Designing a minibinder against bacterial arsenate reductase

Our target was a bacterial arsenate reductase, with this sequence: MSDIILYHYSRCSKSRAALALLEERGINATVVHYVDTPLNAQQLSALLSKLNLTARQLMRSGESAYSEMGLDNPDLSEAQLIDAMVQAPILMQRPILEVGQRAAIGRPLDNLTELLA

We began from an 80-residue minibinder: QQVNFAEMDEDEMYQYLKKNADKMTKEDILEIAQLAMQNFAYYLRRYARSRSAAAYDPEYYEFFYEFMGEIKIQLAKKLQ

The predicted pose of the binder on its target:
Amino acid sequence: MSDIILYHYSRCSKSRAALALLEERGINATVVHYVDTPLNAQQLSALLSKLNLTARQLMRSGESAYSEMGLDNPDLSEAQLIDAMVQAPILMQRPILEVGQRAAIGRPLDNLTELLA
Amino acid sequence: QQVNFAEMDEDEMYQYLKKNADKMTKEDILEIAQLAMQNFAYYLRRYARSRSAAAYDPEYYEFFYEFMGEIKIQLAKKLQ
Repeated sequence: MSDIILYHYSRCSKSRAALALLEERGINATVVHYVDTPLNAQQLSALLSKLNLTARQLMRSGESAYSEMGLDNPDLSEAQLIDAMVQAPILMQRPILEVGQRAAIGRPLDNLTELLA
Repeated sequence: QQVNFAEMDEDEMYQYLKKNADKMTKEDILEIAQLAMQNFAYYLRRYARSRSAAAYDPEYYEFFYEFMGEIKIQLAKKLQ
């Protein structure tokens, strides 16, 4: 069986909807509270690969940390942006469901339904 | 300014409120309060029906308390 991991943030209704979806399906997933237990750079790189996204595409540009850390600067490298998410995990979009070598952002939630199909 | 609070999650609404309260109408803040309460009520119904440990979310309870506290503070300022 492929490992199933939900990257979860309790303050996010969409992240709670992802949990509810997994419960409805009877799926036992590892729930990672990624703000409290941040991913390291290697884990983020692997996740970005599974998502087929750049670090900038994964980032929440509306977070105060985004502007405070100067992340709108287009000259920042992929490695620098990944490091920013390691230092300020609130920057990472949520929820994210990882199933084996595939992953999806649950915005909209149907992305997760498709991943589980 | 066209802001659709219903498209925000609760953390986005909370951060928006903290940043923008002085510019918001009482009606905007009441809309956020209504959405927050609706989401929490839905959570409580799910939790009451669930046999899964994943349904229990103490961080969400703590956040809801904090969020409603901020809403109360900002509404009180609008009513003075």

The site centered on a target loop, Y9 to C12, and the following helix, S13 to E23. It was rich in arginine, and the binder met it with four consecutive acids: D9 paired with target R94 and R107, E10 with R16, D11 with R11 and R94, and E12 with R60. None of these binders was made or assayed, so every structure and outcome is a prediction. Each design was built on the best one so far, which I'll call the working design.

Carrying D11→E + N39→R + R49→K + I73→L, the modelled complex appeared less stable than the starting one. Binder D11 had hydrogen-bonded to target Y9 and held target R11 through both backbone and side chain. Glutamate keeps the charge but adds a carbon, which may have spoiled that fit, and the new arginine at 39 may have been repelled by target R16. The variant could not be placed reliably, so neither idea could be checked.

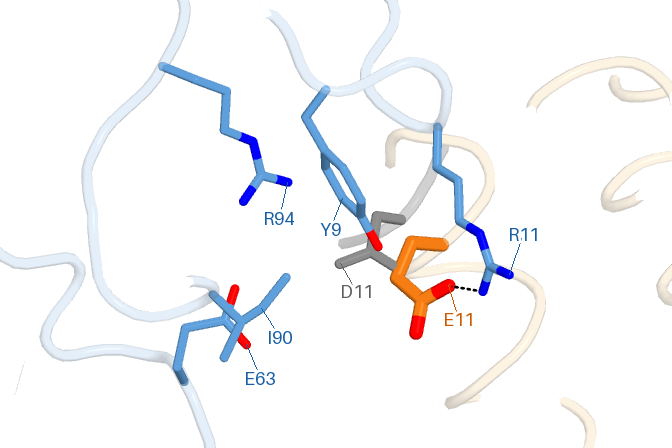
Binder D11→E near target Y9, R11 and R94, with the old side chain gray, the new one orange and target residues blue. In every panel, a dashed line is a polar contact in that particular model; the text follows the consensus of the predictions, so the two can differ.

With D9→S + R46→H in place, the binder was predicted to underperform the working design. Binder D9 had rested against target C12 while bridging R94 and R107, and binder R46 had contacted target A20 and E23. No clear binding arrangement emerged, but a neutral serine cannot form salt bridges, which was one plausible cost.

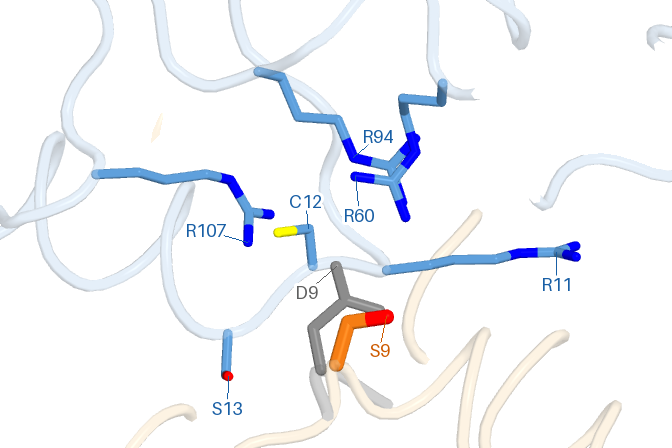
Binder D9→S beside target C12, R94 and R107.

Consider E10→R + R46→G + A54→Q + Y60→W, which tended to worsen predicted binding. Binder E10 had hydrogen-bonded to target S13 and paired with R16, the same arginine that binder Y60 leaned on. Reversing the charge at 10 probably turned attraction into repulsion, though with four mutations and an uncertain pose I can't assign the blame. The starting sequence remained the working design.

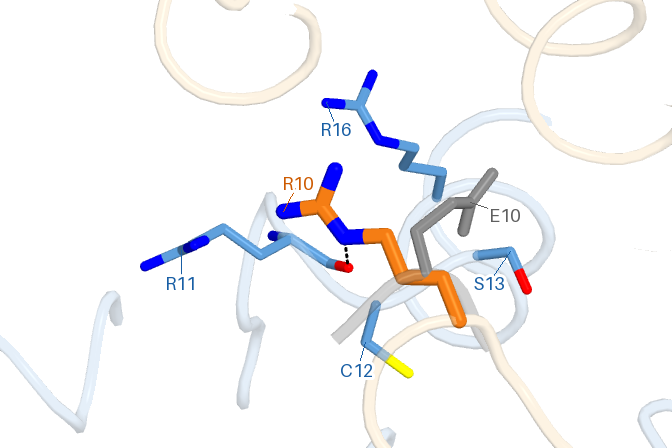
Binder E10→R beside target S13 and R16.

The outcome of E12→D + A54→R + Y61→V + A76→K was a more stable predicted complex, and this became the working design. The shorter acid at binder 12 kept its salt bridge to target R60 and added one to R94, despite sitting near the target's acidic E63. Binder A54 had made no lasting contact, whereas arginine reached the backbone of target A29 and lay against V31. Binder positions 61 and 76 stayed off the interface. Elsewhere, binder D9 gained a bridge to target R60, and binder E66 lost its bridge to target R11. Either 12 or 54, or both, could have supplied the gain.

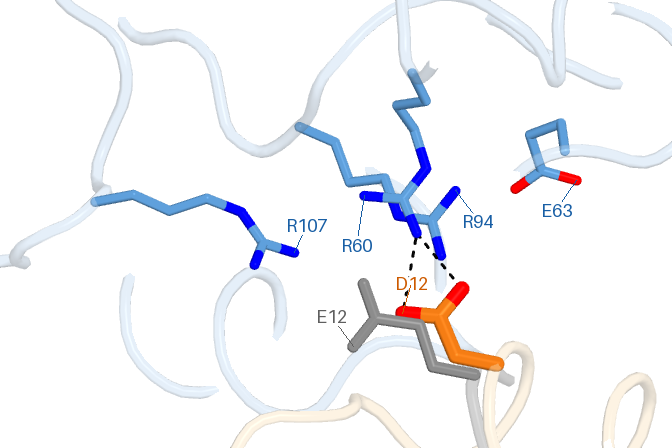
Binder E12→D among target R60, E63, R94 and R107.

Carrying D11→H + D12→W, the complex appeared less stable in the prediction than the working design. These two binder aspartates had engaged target Y9, R11, R60 and R94. Their replacements had no dependable placement, but trading two small acids for rings presumably sacrificed both charge pairing and fit.

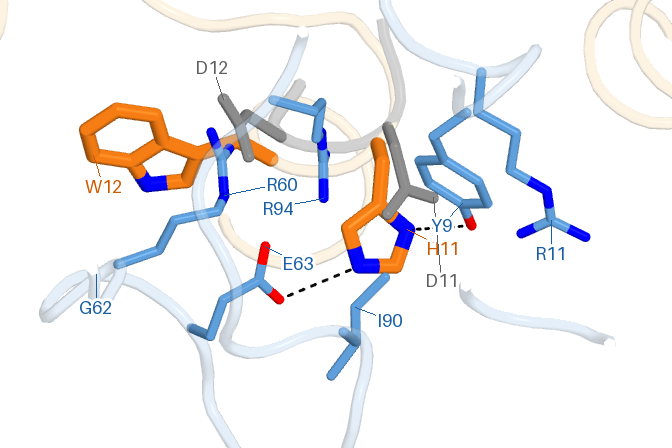
Binder D11→H + D12→W near target Y9, R11, R60 and R94.

With D9→E + R46→H + F63→L + E66→Y in place, the binder fell far below the working design in predicted binding. Binder D9 had been bridging target R60, R94 and R107, an arrangement a longer acid might not preserve. Binder F63 had lain against target R11, and leucine lacks the flat aromatic face that suits arginine. Binder R46 had touched target A20, while E66 only grazed target R11. The new contacts were unresolved.

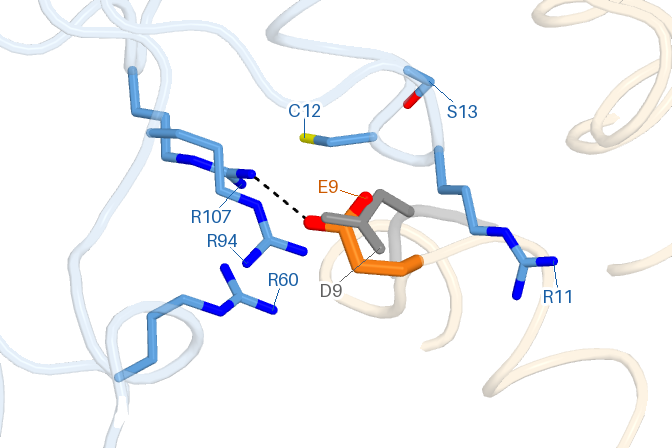
Binder D9→E among target C12, R60, R94 and R107.

Now consider R51→E + F63→I, which greatly worsened predicted binding. Binder R51 had only brushed target E23, so losing the F63 ring against target R11 seemed the likelier cause. Still, an acid at 51 could have repelled E23, and there was no trustworthy pose to settle it.

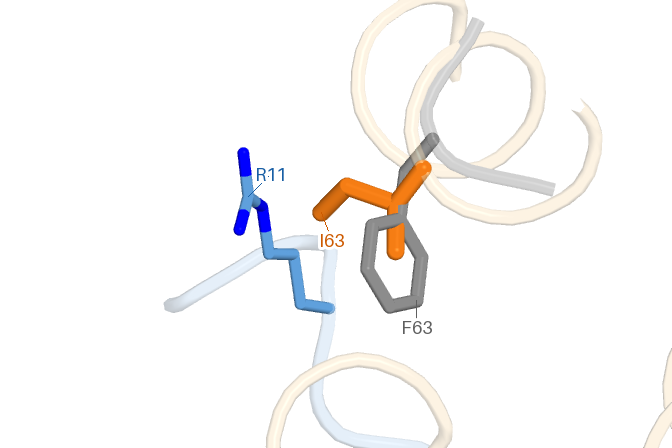
Binder F63→I beside target R11, with the variant laid onto the earlier design's pose.

The computed outcome of D12→W + S50→N was a strongly destabilized complex. Binder D12 had paired with target R60 and R94, and binder S50 had hydrogen-bonded to target E23. The variant's position was uncertain, but a bulky, uncharged tryptophan was probably a poor substitute for an acid between two arginines.

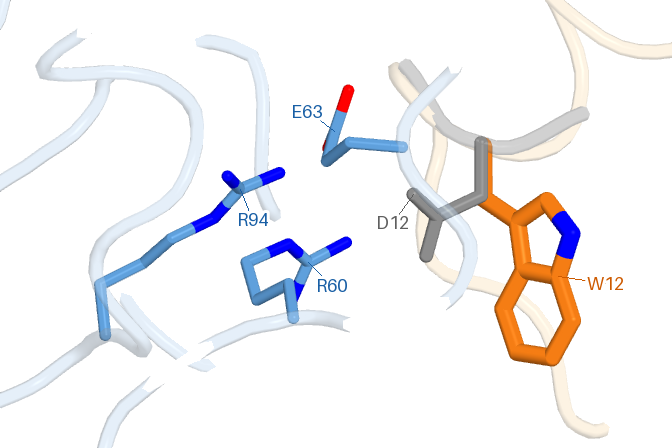
Binder D12→W near target R60, E63 and R94.

Carrying E10→Q + F63→E, the modelled complex appeared far less stable than the working design. Glutamine kept roughly the shape of binder E10 but removed the charge that paired with target R16. Glutamate at binder 63 might in principle have paired with target R11, yet no convincing pose formed. I would infer that these arginines had different needs, an acid at 10 and a ring at 63.

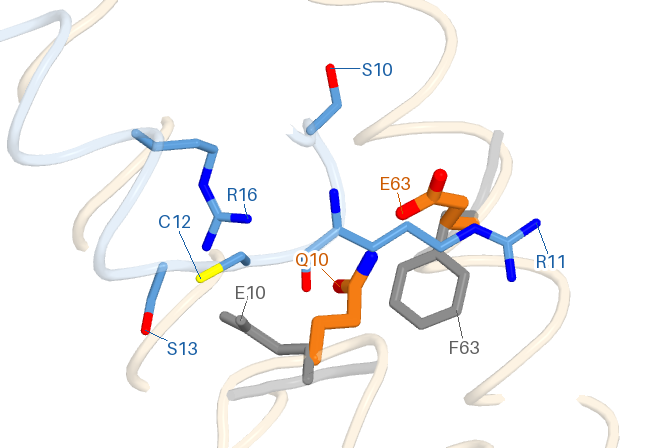
Binder E10→Q + F63→E near target R11, S13 and R16, overlaid on the earlier design's pose.

With E7→D + D11→E + S50→Q + E66→L in place, the binder was expected to underperform the working design. Binder E7 and E66 had been marginal contacts, whereas D11 held target Y9 and R11, and S50 bonded to target E23. Lengthening those two short side chains may have misaligned their polar groups, although the new geometry was undetermined.

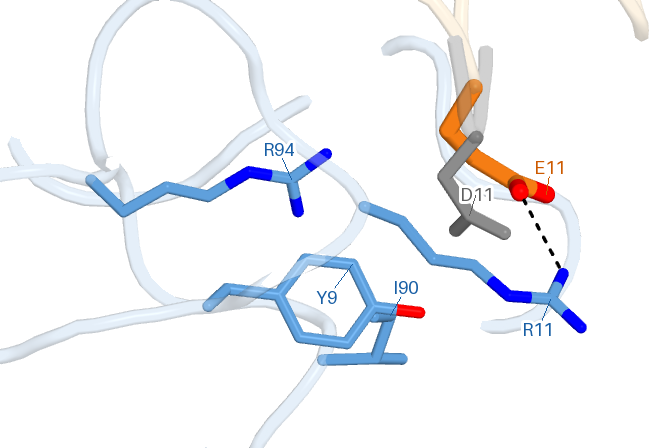
Binder D11→E beside target Y9, R11, I90 and R94.

Consider R46→D + D57→Q, which tended to improve predicted binding and was carried forward. Binder 46 stayed against target A20 despite its reversed charge, so a positive residue was apparently unnecessary there. Binder D57 had hydrogen-bonded to target S10, and the longer, neutral glutamine bonded to H8 instead. Binder Y60 also settled against target S10, and the hydrogen bond to target E23 passed from binder S50 to S52. The benefit may have come from this broader adjustment.

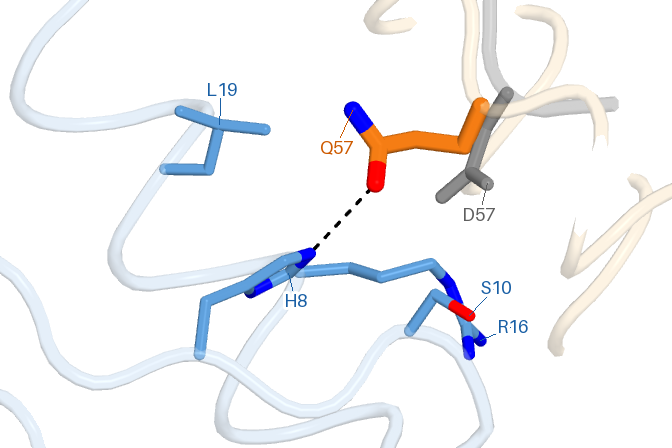
Binder D57→Q near target H8, S10, R16 and L19.

The outcome of A55→L + Q57→L was a large predicted loss of stability against the new working design. Binder A55 had no persistent partner, while Q57 had supplied the hydrogen bond to target H8, which a leucine side chain cannot make. Without a credible pose, this design alone could not separate that loss from the added bulk at 55.

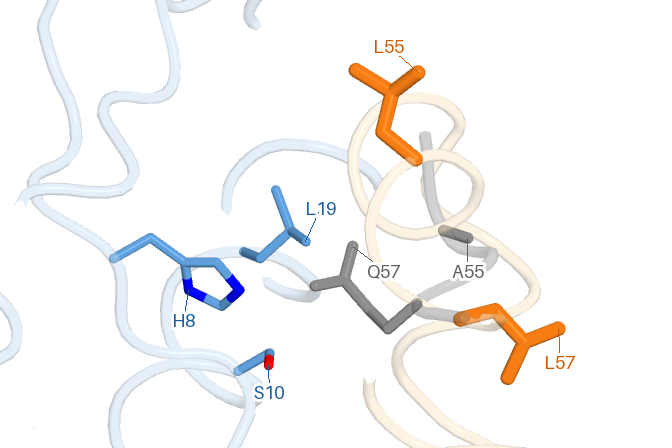
Binder A55→L + Q57→L near target H8, S10 and L19, superimposed on the earlier design's pose.

Carrying R54→S + Y60→A, the computed complex appeared less stable than the working design. Binder R54 had by now been pairing with target E23, hydrogen-bonding to N28 and A29, and resting on V31; serine merely grazed L19. Binder Y60 had covered target S10 and R16, which alanine scarcely reached. Binder N39, S50 and R51 picked up contacts, but apparently too little to make up for two large side chains.

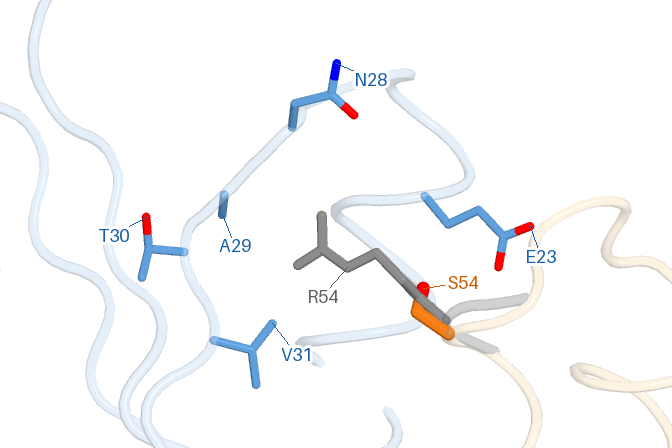
Binder R54→S beside target E23, N28, A29 and V31.

With Y47→V + A55→L in place, the binder far outperformed the working design in predicted binding, and replaced it. Binder 47 had no regular contact before or after. Leucine at 55, however, nestled against target L19, A20 and E23, where alanine had made no lasting contact, and covering that largely nonpolar patch plausibly helped. Binder D12 also regained its bridge to target R94, and S50 its bond to target E23. Looking back, this made Q57→L the likelier culprit in the earlier leucine pair, though Y47→V may have contributed here.

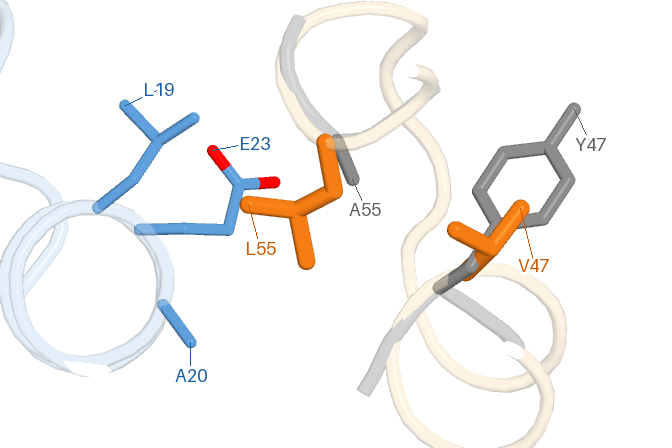
Binder Y47→V + A55→L with target L19, A20 and E23.

Consider N39→Y + Y60→F, which tended to strengthen predicted binding and gave the next working design. Tyrosine at binder 39 lay against target S13, as asparagine had, perhaps with a broader surface. Phenylalanine at binder 60 kept the packing against target S10 and R16 but gave up the hydrogen bond to R16. The contacts alone did not explain the improvement.

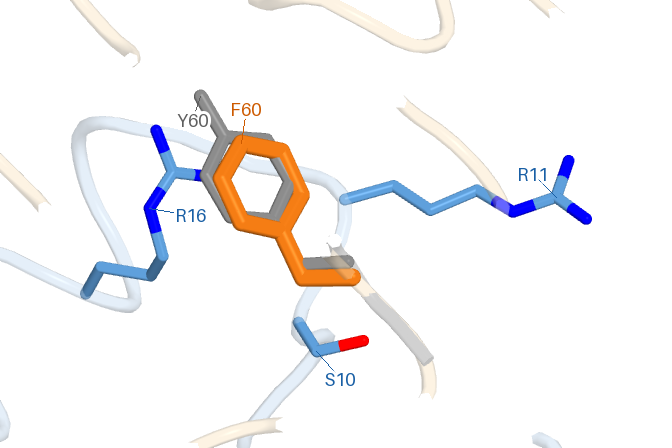
Binder Y60→F beside target S10, R11 and R16.

The outcome of N4→D + F60→Y was essentially unchanged predicted stability, so the working design stayed. Binder 4 remained off the interface. Tyrosine restored the hydrogen bond to target R16, while binder D11 lost its backbone bond to target R11. This suggested that the ring at 60 mattered more than its hydroxyl, and hinted that N39→Y had driven the preceding gain.

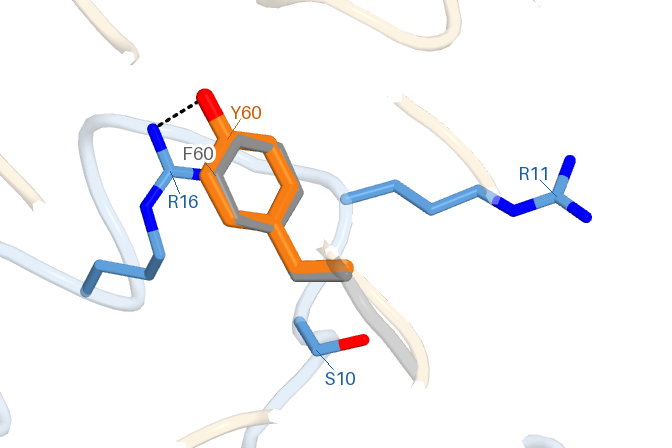
Binder F60→Y beside target S10, R11 and R16.

Carrying D11→E + D12→E, the modelled complex appeared less stable than the working design. Binder E11 kept its side-chain contacts with target Y9 and R11 but lost the backbone hydrogen bond to R11. Binder E12 still paired with target R60, but exchanged R94 for R107. Since both charges were preserved, the extra length was the probable problem.

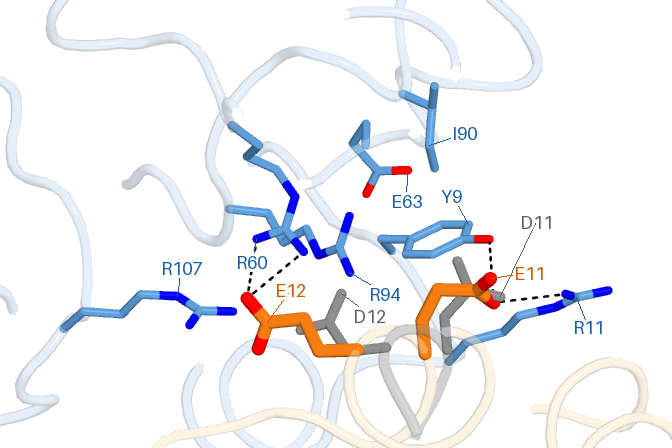
Binder D11→E + D12→E among target Y9, R11, R60, R94 and R107.

The best design overall combined E12→D + N39→Y + R46→D + Y47→V + A54→R + A55→L + D57→Q + Y60→F + Y61→V + A76→K. It had a confidently modelled interface and was predicted to bind far better than the start. Its sequence was: QQVNFAEMDEDDMYQYLKKNADKMTKEDILEIAQLAMQYFAYYLRDVARSRSARLYQPEFVEFFYEFMGEIKIQLKKKLQ

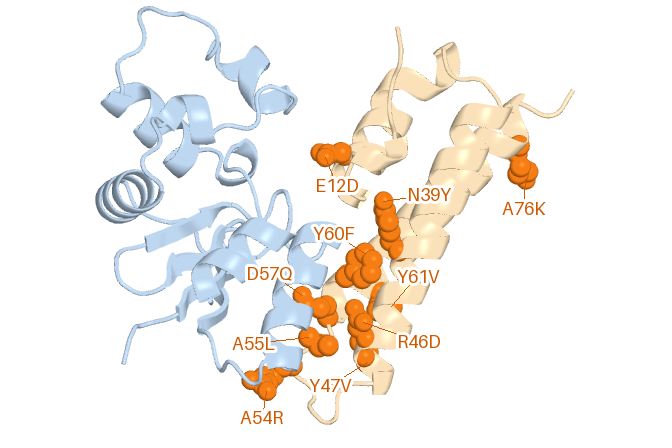
The whole final complex, with the target pale blue, the binder pale orange and side chains that differ from the start as orange spheres.

So what did this target want? Mutations always came in groups, so the preferences at single positions are inferences. Above all, the predictions favored a run of binder acids facing the target's arginines: D9 for R94 and R107, E10 for R16, D11 for R11 and nearby Y9, and D12 for R60 and R94. Length seemed to matter along with charge, with aspartate preferred at 9, 11 and 12.

Around those acids, they favored aromatic rings on the binder: phenylalanine at 63 against target R11, phenylalanine or tyrosine at 60 against S10 and R16, and perhaps tyrosine at 39 against S13. In the binder's loop, they favored leucine at 55 on target L19 and A20, glutamine at 57 bonding to H8, and serines at 50 and 52 with arginine at 54 around target E23. They argued against neutralizing, reversing or enlarging the acids, removing the rings at 60 and 63, shortening the arginine at 54, or putting a nonpolar side chain at 57.